Interviewer: The target is a type II toxin-antitoxin system VapC family toxin from Acidobacteriota: MAAIDTNVLVRLVTRDDAAQAEKADVFVTKHQPVLVTQLSVLELVWVLMSSYGMGKAKVIQVVRALLEMAELDLERPALLEAALETWEGAKADFADCFILETVKAASETPLGAFDATLAKLEGCKRL

The starting nanobody, numbered sequentially, is: QVQLQESGGGLVQPGGSLRLSCAASGTSISEISIGWYRQAPGKERELVASITISGNTEYAESVEGRFTISRDNVKNTLYLQMNSLKPEDTAMYYCRDLFTKSWGQGTQVTVSS

Predicted structure:
């Protein structure tokens, strides 16, 4: 099984470099399904919001579209979906929601948190 | 769900002008990379013009200098301004989200004398 890094994923989503997007399409089609790690998804979310100015609702749509692509094998897709659902209703950032859902999936709650927005979520303890 | 609806096609004489519209719903036009494609009878769909999230534009050689792609974030609409139209521009024109590869329904442009 082959894999792609965050920059390749950014080209597939944004298509802002046509030549690189085409190369990414070819690689992903030839080697499908290709692995997309949890770290690459976290970095993608940050890049889309910080570098491309995408709103939260659009980023959620993008990640859900990636989850449905047969060419891609996103790591731990049920955990990722849970994190998106938690993030949709939260003030905390996506990475925090992903951490929380990881802790919940491991049955290791509560997640101790200093940050007030994260600490408000079910499964957290404000420190 | 993203939906795209083309309009503005019609019959026009050679040398004329036409502006196509692609209204987006379910997403902001500023948050997608999107393009215009066309399909003439018996031919494959081809990219005519595109604009990325970052505002970068690309044009097919056959239309460069004559067509202009733009978007209006307030109306949530993509435009294709087509000037100096030629019979060879006769085709069904489609807008398409370049990531999801979703198509609109198309609008017909006919350039004839």
């Amino acid at each position: 099984m082959a894999a792609i890094d965050t920059n390749v994923l950014v080209r597939l989503v944004t298509r802002d470099d046509a030549a690189q997007a085409e190369k990414a399409d070819v690689f992903v089609t030839k080697h499908q399904p290709v692995l997309v790690t949890q770290l690459s998804v976290l970095e993608l979310v940050w890049v889309l919001m910080s570098s491309y100015g995408m709103g939260k609702a659009k980023v959620i749509q993008v990640v859900r579209a990636l989850l449905e692509m047969a060419e891609l094998d996103l790591e731990r897709p049920a955990l990722l979906e849970a994190a998106l659902e938690t993030w949709e209703g939260a003030k905390a950032d996506f990475a925090d929601c992903f951490i929380l859902e990881t802790v919940k999936a491991a049955s290791e709650t509560p997640l101790g948190a200093f940050d007030a927005t994260l600490a408000k979520l079910e499964g957290c303890k404000r420190l | 769900q993203v939906q795209l609806q083309e309009s503005g096609g019609g019959l026009v004489q050679p040398g004329g002008s036409l502006r196509l519209s692609c209204a987006a719903s379910g997403t902001s036009i500023s948050e997608i990379s999107i393009g215009w494609y066309r399909q003439a009878p018996g031919k494959e769909r081809e990219l005519v013009a595109s604009i990325t999230i970052s505002g970068n534009t690309e044009y097919a050689e056959s239309v460069e200098g004559r067509f202009t792609i733009s978007r209006d974030n307030v109306k949530n609409t993509l435009y294709l301004q087509m000037n100096s139209l030629k019979p060879e521009d006769t085709a069904m024109y489609y807008c398409r989200d370049l990531f999801t590869k979703s198509w609109g329904q198309g609008t017909q442009v006919t350039v004839s004398s």

Designer: All structures and binding effects here come from computation rather than measurement.

Interviewer: The first candidate combines I32->V in CDR1, I53->V in CDR2, and D97->E and F99->A in CDR3. What do the original residues touch?

Designer: I32 and D97 graze the target's K58, I53 rests on its T14, and F99 sits against its L12, V13, V62, A65 and L66. The set is a large predicted loss, with no reliable pose. Taking the ring off that hydrophobic patch is a plausible cause, but the swaps aren't separated.

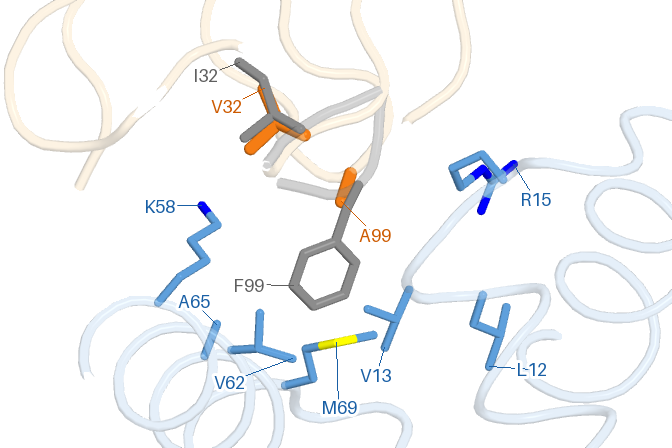
F99->A and I32->V, overlaid on the parent's pose near target V13, K58 and V62, with old side chains gray, new ones orange and target residues blue. Dashes in these pictures mark polar contacts in a single prediction; the text follows the consensus of the predictions, so the two can differ.

Interviewer: What about S33->H in CDR1, where serine hydrogen-bonds to the backbone of target T14?

Designer: It is predicted to be very harmful, and the binder's placement becomes uncertain. Histidine may be too bulky for this particular pose.

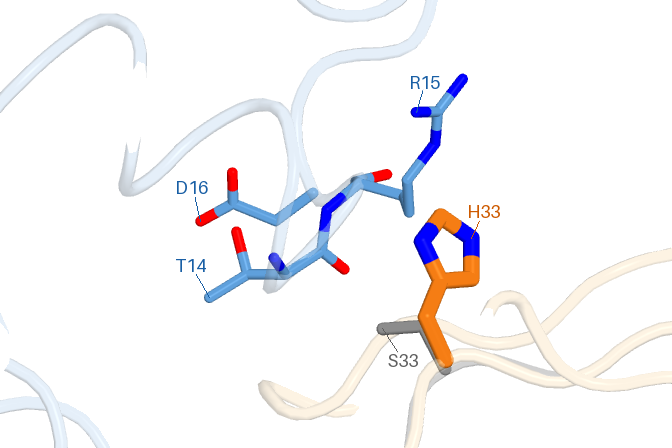
S33->H, overlaid on the parent's pose near target T14, R15 and D16.

Interviewer: And I53->Y alone, replacing the isoleucine on target T14?

Designer: Predicted affinity decreases sharply. No dependable pose emerges, so I can only suspect that the ring doesn't fit with the surrounding loops as they are.

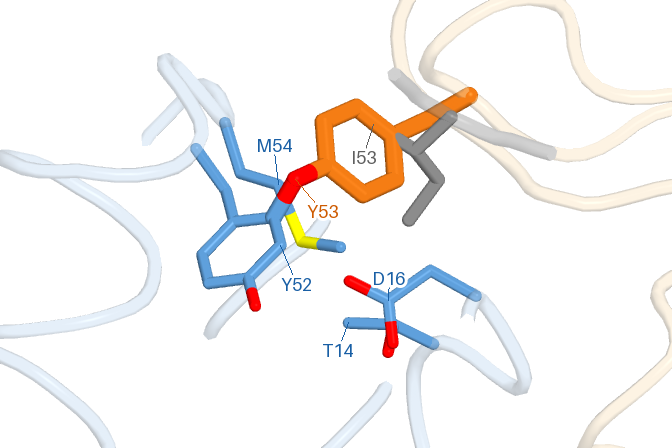
I53->Y beside target T14, D16, Y52 and M54.

Interviewer: F99->M puts a flexible chain where the ring meets the target's hydrophobic patch. How does it fare?

Designer: It underperforms in silico, leaving no trustworthy pose. Methionine is nonpolar too, but probably can't reproduce the ring's broad, rigid surface.

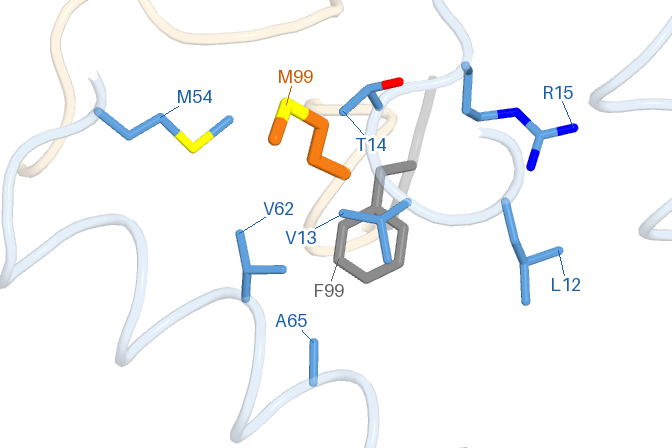
F99->M near target L12, V13, V62 and A65.

Interviewer: Does a branched side chain, F99->I, suit the same patch?

Designer: That is a large predicted loss, again without a settled pose. Hydrophobicity alone seems insufficient, and reach and shape probably matter.

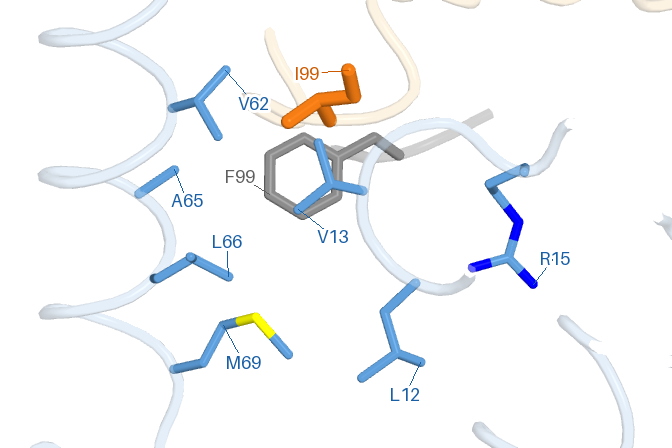
F99->I near target L12, V13, V62 and L66.

Interviewer: Next come T52->I in CDR2 and F99->T. The binder's T52 leans on target D16, while F99 covers the patch.

Designer: Together they are predicted to diminish binding greatly, and no clear pose forms. A small, polar residue at 99 fits the earlier pattern, though T52->I could contribute.

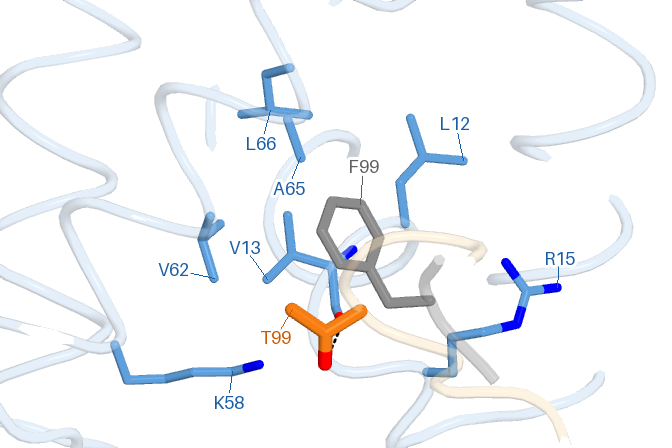
F99->T near target V13, V62, A65 and L66.

Interviewer: What happens with I29->G and E31->M in CDR1, plus I53->Y and S54->Q in CDR2?

Designer: In the parent, I29 has no stable contact. E31 hydrogen-bonds to the target's G55 backbone and lies against its K58, I53 rests on its T14, and S54 brushes its D16 and Y52. The combination outperforms in silico and becomes the parent.

The pose shifts. Y53 now lies on target M54 and K58, and Q54 bonds to the target's S51 backbone while resting on its Y52. G29 skims target K58 and Q61, and M31 has no steady partner. The binder's S30 gains a backbone hydrogen bond to K58, and I32 settles on target V13 and M54. The bonds from G26 to target Q61 and T27 to K58 disappear, as does F99's contact with target L12. Since I53->Y alone is a predicted loss, tyrosine apparently depends on its companions, perhaps because glycine lets CDR1 rearrange.

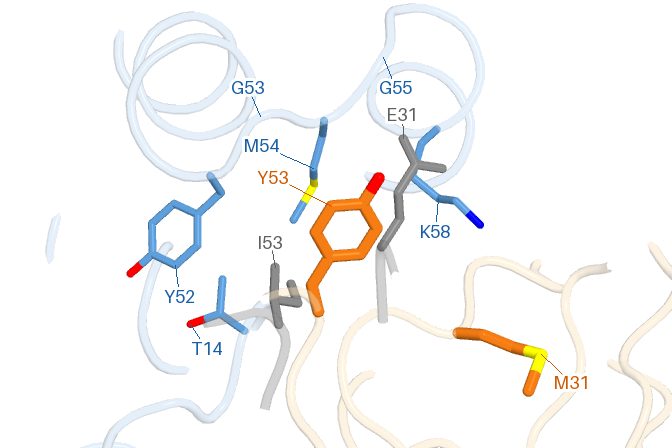
I53->Y and E31->M near target T14, M54, G55 and K58.

Interviewer: From there, consider G29->F, S30->G, S33->A and Y53->M. G29 skims target K58 and Q61, S30 bonds to K58, S33 now touches target R15, and Y53 covers target M54 and K58.

Designer: Predicted affinity decreases. F29 presses on K58 and Q61, and A33 keeps R15, but G30 loses the backbone bond and M53 retains only M54. I32 also leaves target V62, and T52 leaves target D16. Those scattered losses may outweigh the new packing.

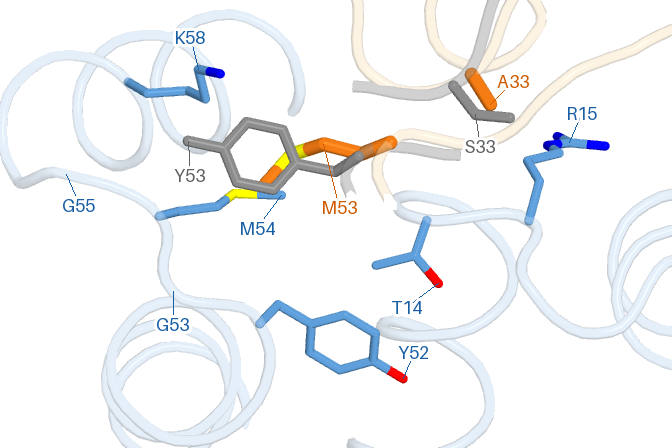
Y53->M and S33->A near target R15, M54 and K58.

Interviewer: In CDR3, L98 lies against target R15 and hydrogen-bonds to it through the backbone. What does L98->E do?

Designer: It is predicted to be harmless, with no real advantage, so the parent stays. The backbone bond survives, though the packing on R15 goes, along with T52's contact with target D16. Despite the opposite charges, no salt bridge appears.

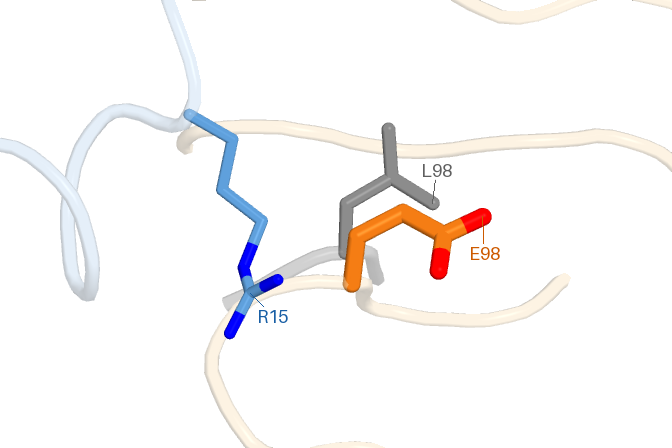
L98->E beside target R15.

Interviewer: And S30->V, at the residue making a backbone hydrogen bond to target K58?

Designer: This is predicted to boost binding, and it is carried forward. Valine keeps the bond and adds contact with target V62. The bond doesn't need serine's hydroxyl, so the side chain is presumably free to cover nonpolar helix surface.

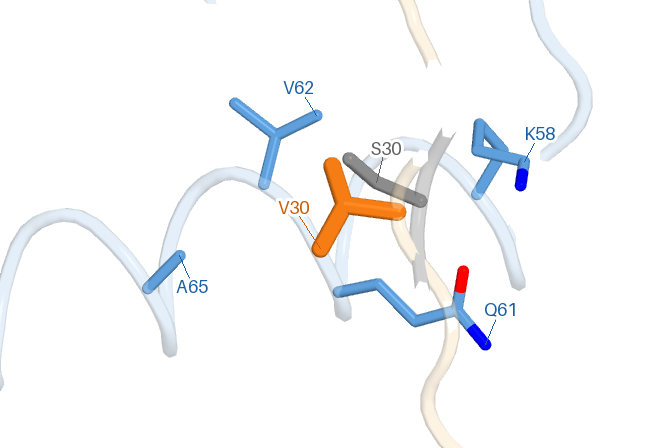
S30->V near target K58, Q61, V62 and A65.

Interviewer: I32 now nestles among the target's V13, T14, M54, K58 and V62. How does I32->P compare?

Designer: It underperforms badly in silico. Proline keeps M54, K58 and V62 but misses V13 and T14. The binder's S28 and M31 pick up target Q61, and S28 bonds to K58. Meanwhile, framework N76 loses its bond to K58, and T52 and L98 lose their packing on target D16 and R15. Proline probably reaches less far and distorts the loop.

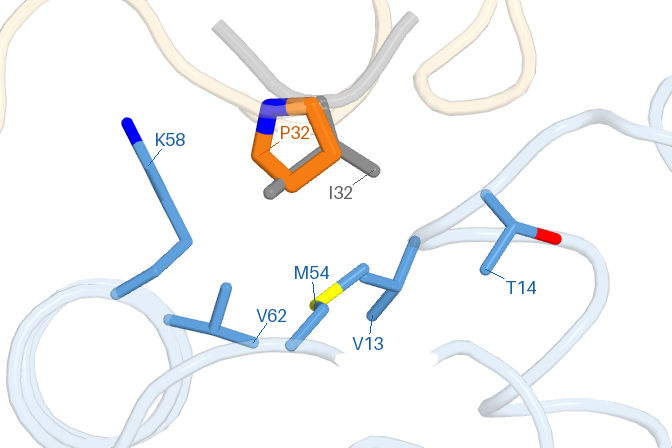
I32->P among target V13, T14, M54, K58 and V62.

Interviewer: L98->E returns on this parent, where leucine still has its packing and backbone bond with target R15. What's the result?

Designer: Predicted affinity is essentially unchanged, and the swap isn't kept. Glutamate preserves both contacts this time. A bond made through the backbone may explain why either side chain serves.

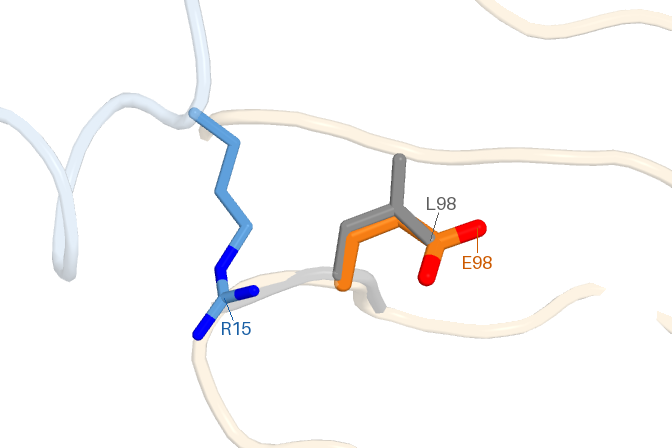
L98->E next to target R15.

Interviewer: Suppose S33->H accompanies L98->E. Both original residues touch target R15.

Designer: The pair is predicted to be neutral, so the parent stands. H33 lies against R15 and hydrogen-bonds to the backbones of target T14 and R15, while E98 keeps only its backbone bond. Histidine is a large predicted loss in the starting design, so the shifted pose may make room for it. Its extra bonds bring no net predicted benefit.

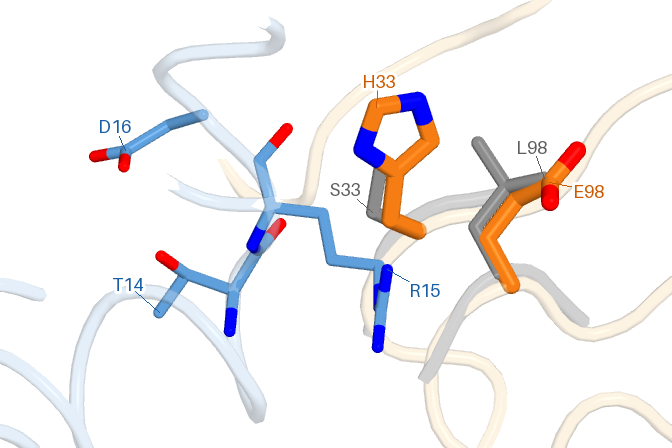
S33->H and L98->E near target T14, R15 and D16.

Interviewer: What about S28->H, V30->N, I32->E and Y53->M?

Designer: S28 has no regular partner, while V30, I32 and Y53 together cover the target's V13, T14, M54, K58 and V62. The set is predicted to be severely harmful, and no credible pose remains. Putting polar and charged groups on largely nonpolar surface is a likely cost, though no single swap can be blamed.

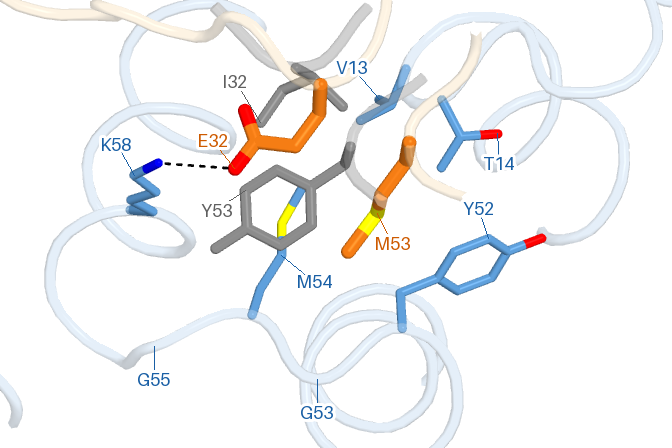
I32->E and Y53->M near target V13, T14, M54 and K58.

Interviewer: Another candidate carries G29->P, S33->T, Y53->R and F99->T. What is being replaced?

Designer: G29 skims target K58 and Q61, S33 touches target R15, and Y53 lies on target M54 and K58. F99 spans the target's V13, V62, A65, L66 and M69. Predicted affinity falls steeply, with the pose unresolved. Losing the ring at 99, stiffening CDR1 and bringing arginine near K58 could each contribute.

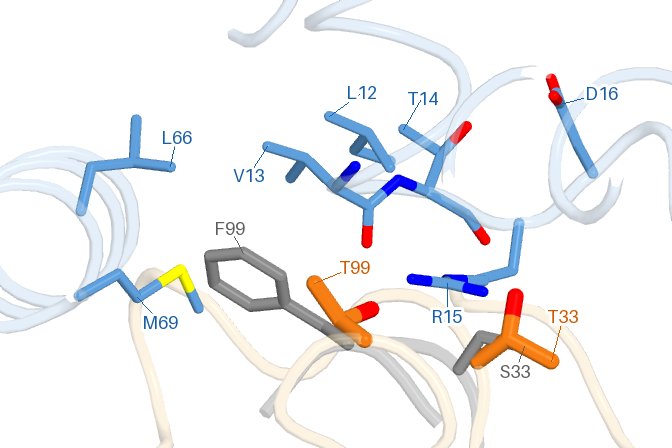
F99->T and S33->T, overlaid on the parent's pose near target V13, R15, L66 and M69.

Interviewer: Take Y53->F, L98->Y, F99->V and K101->Y. The first three positions have the contacts we've discussed. What about K101?

Designer: It sits in CDR3 and forms a salt bridge with target D25, close to the like charge of target R15. This candidate is a large predicted loss. F53 touches target Y52 and M54, and Y98 keeps its hold on R15. Y101 hydrogen-bonds to D25 and reaches target M69 and E71, but V99 retains only V13. T52 moves from target D16 to R15, and N76 loses its bond to target K58. The new aromatics apparently can't offset the uncovered patch and missing salt bridge.

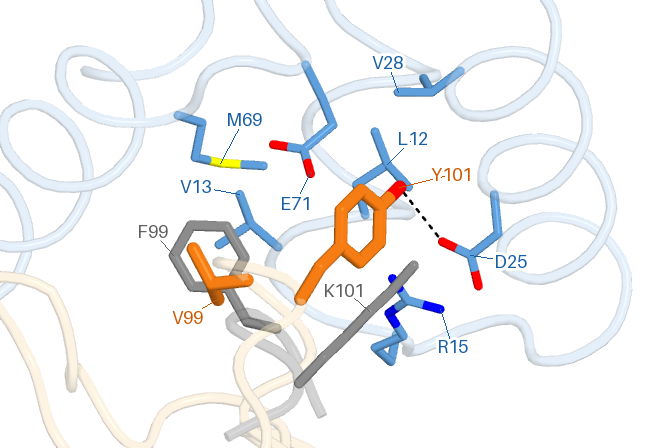
F99->V and K101->Y near target V13, R15, D25, M69 and E71.

Interviewer: How about S28->L with I34->L? Both are in CDR1, and neither original residue steadily touches the target.

Designer: They give a predicted gain, and this becomes the parent. L28 reaches target A65, while L34 stays out of contact. The added nonpolar contact is a reasonable explanation, but L34 might help by shaping the loop.

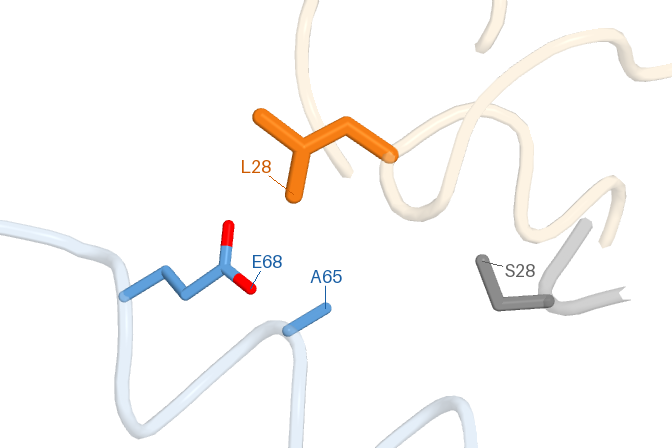
S28->L near target A65 and E68, with the two binders superimposed.

Interviewer: And L28->Y with Q54->L? L28 rests on target A65, and Q54 bonds to the target's S51 backbone while lying on its Y52.

Designer: That pair is predicted to diminish binding, so it is dropped. Y28 leaves A65 and only brushes target Q61. L54 keeps Y52, but its side chain cannot hydrogen-bond, and L98 loses its packing on target R15. Either swap could be responsible.

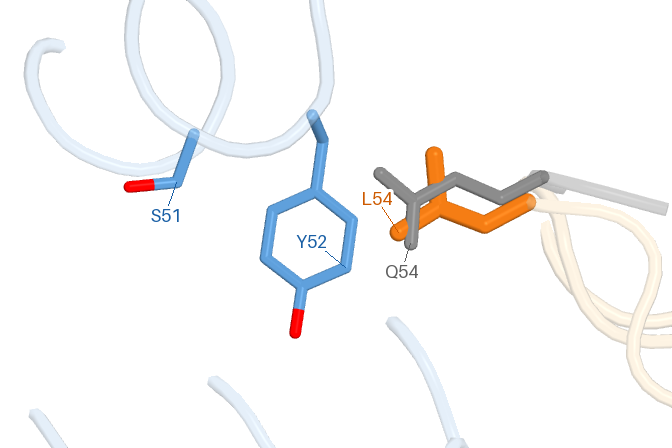
Q54->L beside target S51 and Y52.

Interviewer: Which design comes out best overall?

Designer: The one carrying S28->L, I29->G, S30->V, E31->M, I34->L, I53->Y and S54->Q. It far outperforms the start in silico, with a confidently modelled interface.

Its sequence is: QVQLQESGGGLVQPGGSLRLSCAASGTLGVMISLGWYRQAPGKERELVASITYQGNTEYAESVEGRFTISRDNVKNTLYLQMNSLKPEDTAMYYCRDLFTKSWGQGTQVTVSS

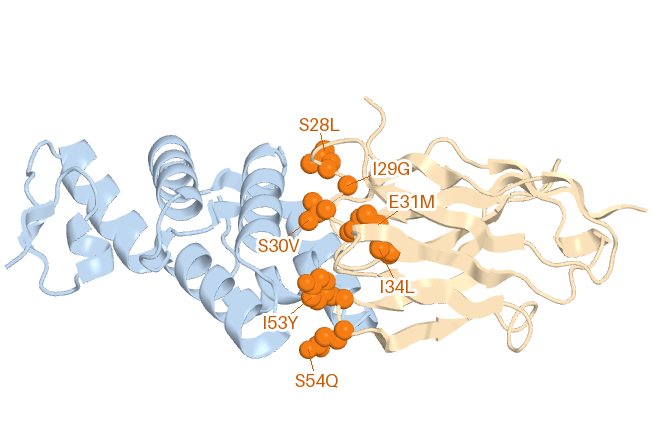
The final complex, with the target pale blue, the binder pale orange and side chains that differ from the start as orange spheres.

Interviewer: So what does this target want from a binder?

Designer: The predictions favor nonpolar coverage of its helices. F99 lies on the target's V13, V62, A65, L66 and M69, and every candidate replacing it is a predicted loss. CDR1 extends that coverage with aliphatic side chains: I32 on target V13, M54, K58 and V62, V30 on target Q61 and V62, and L28 on target A65. In CDR2, Y53 covers target M54, but is favored only alongside the swaps that accompany the shifted pose.

Polar contacts surround this core. G29 and V30 make backbone hydrogen bonds with target Q61 and K58, and N76 also bonds to K58. Q54 bonds to the target's S51 backbone, and K101 pairs with its D25, though neither is tested alone. Position 98 bonds to target R15 through the backbone and accepts leucine or glutamate.

The predictions argue against smaller or non-aromatic residues at 99, proline at 32 and, less certainly, polar replacements at 30 and 32. They also favor judging each swap in its current surroundings, since the same residue at 33 or 53 can fare very differently once its neighbors change.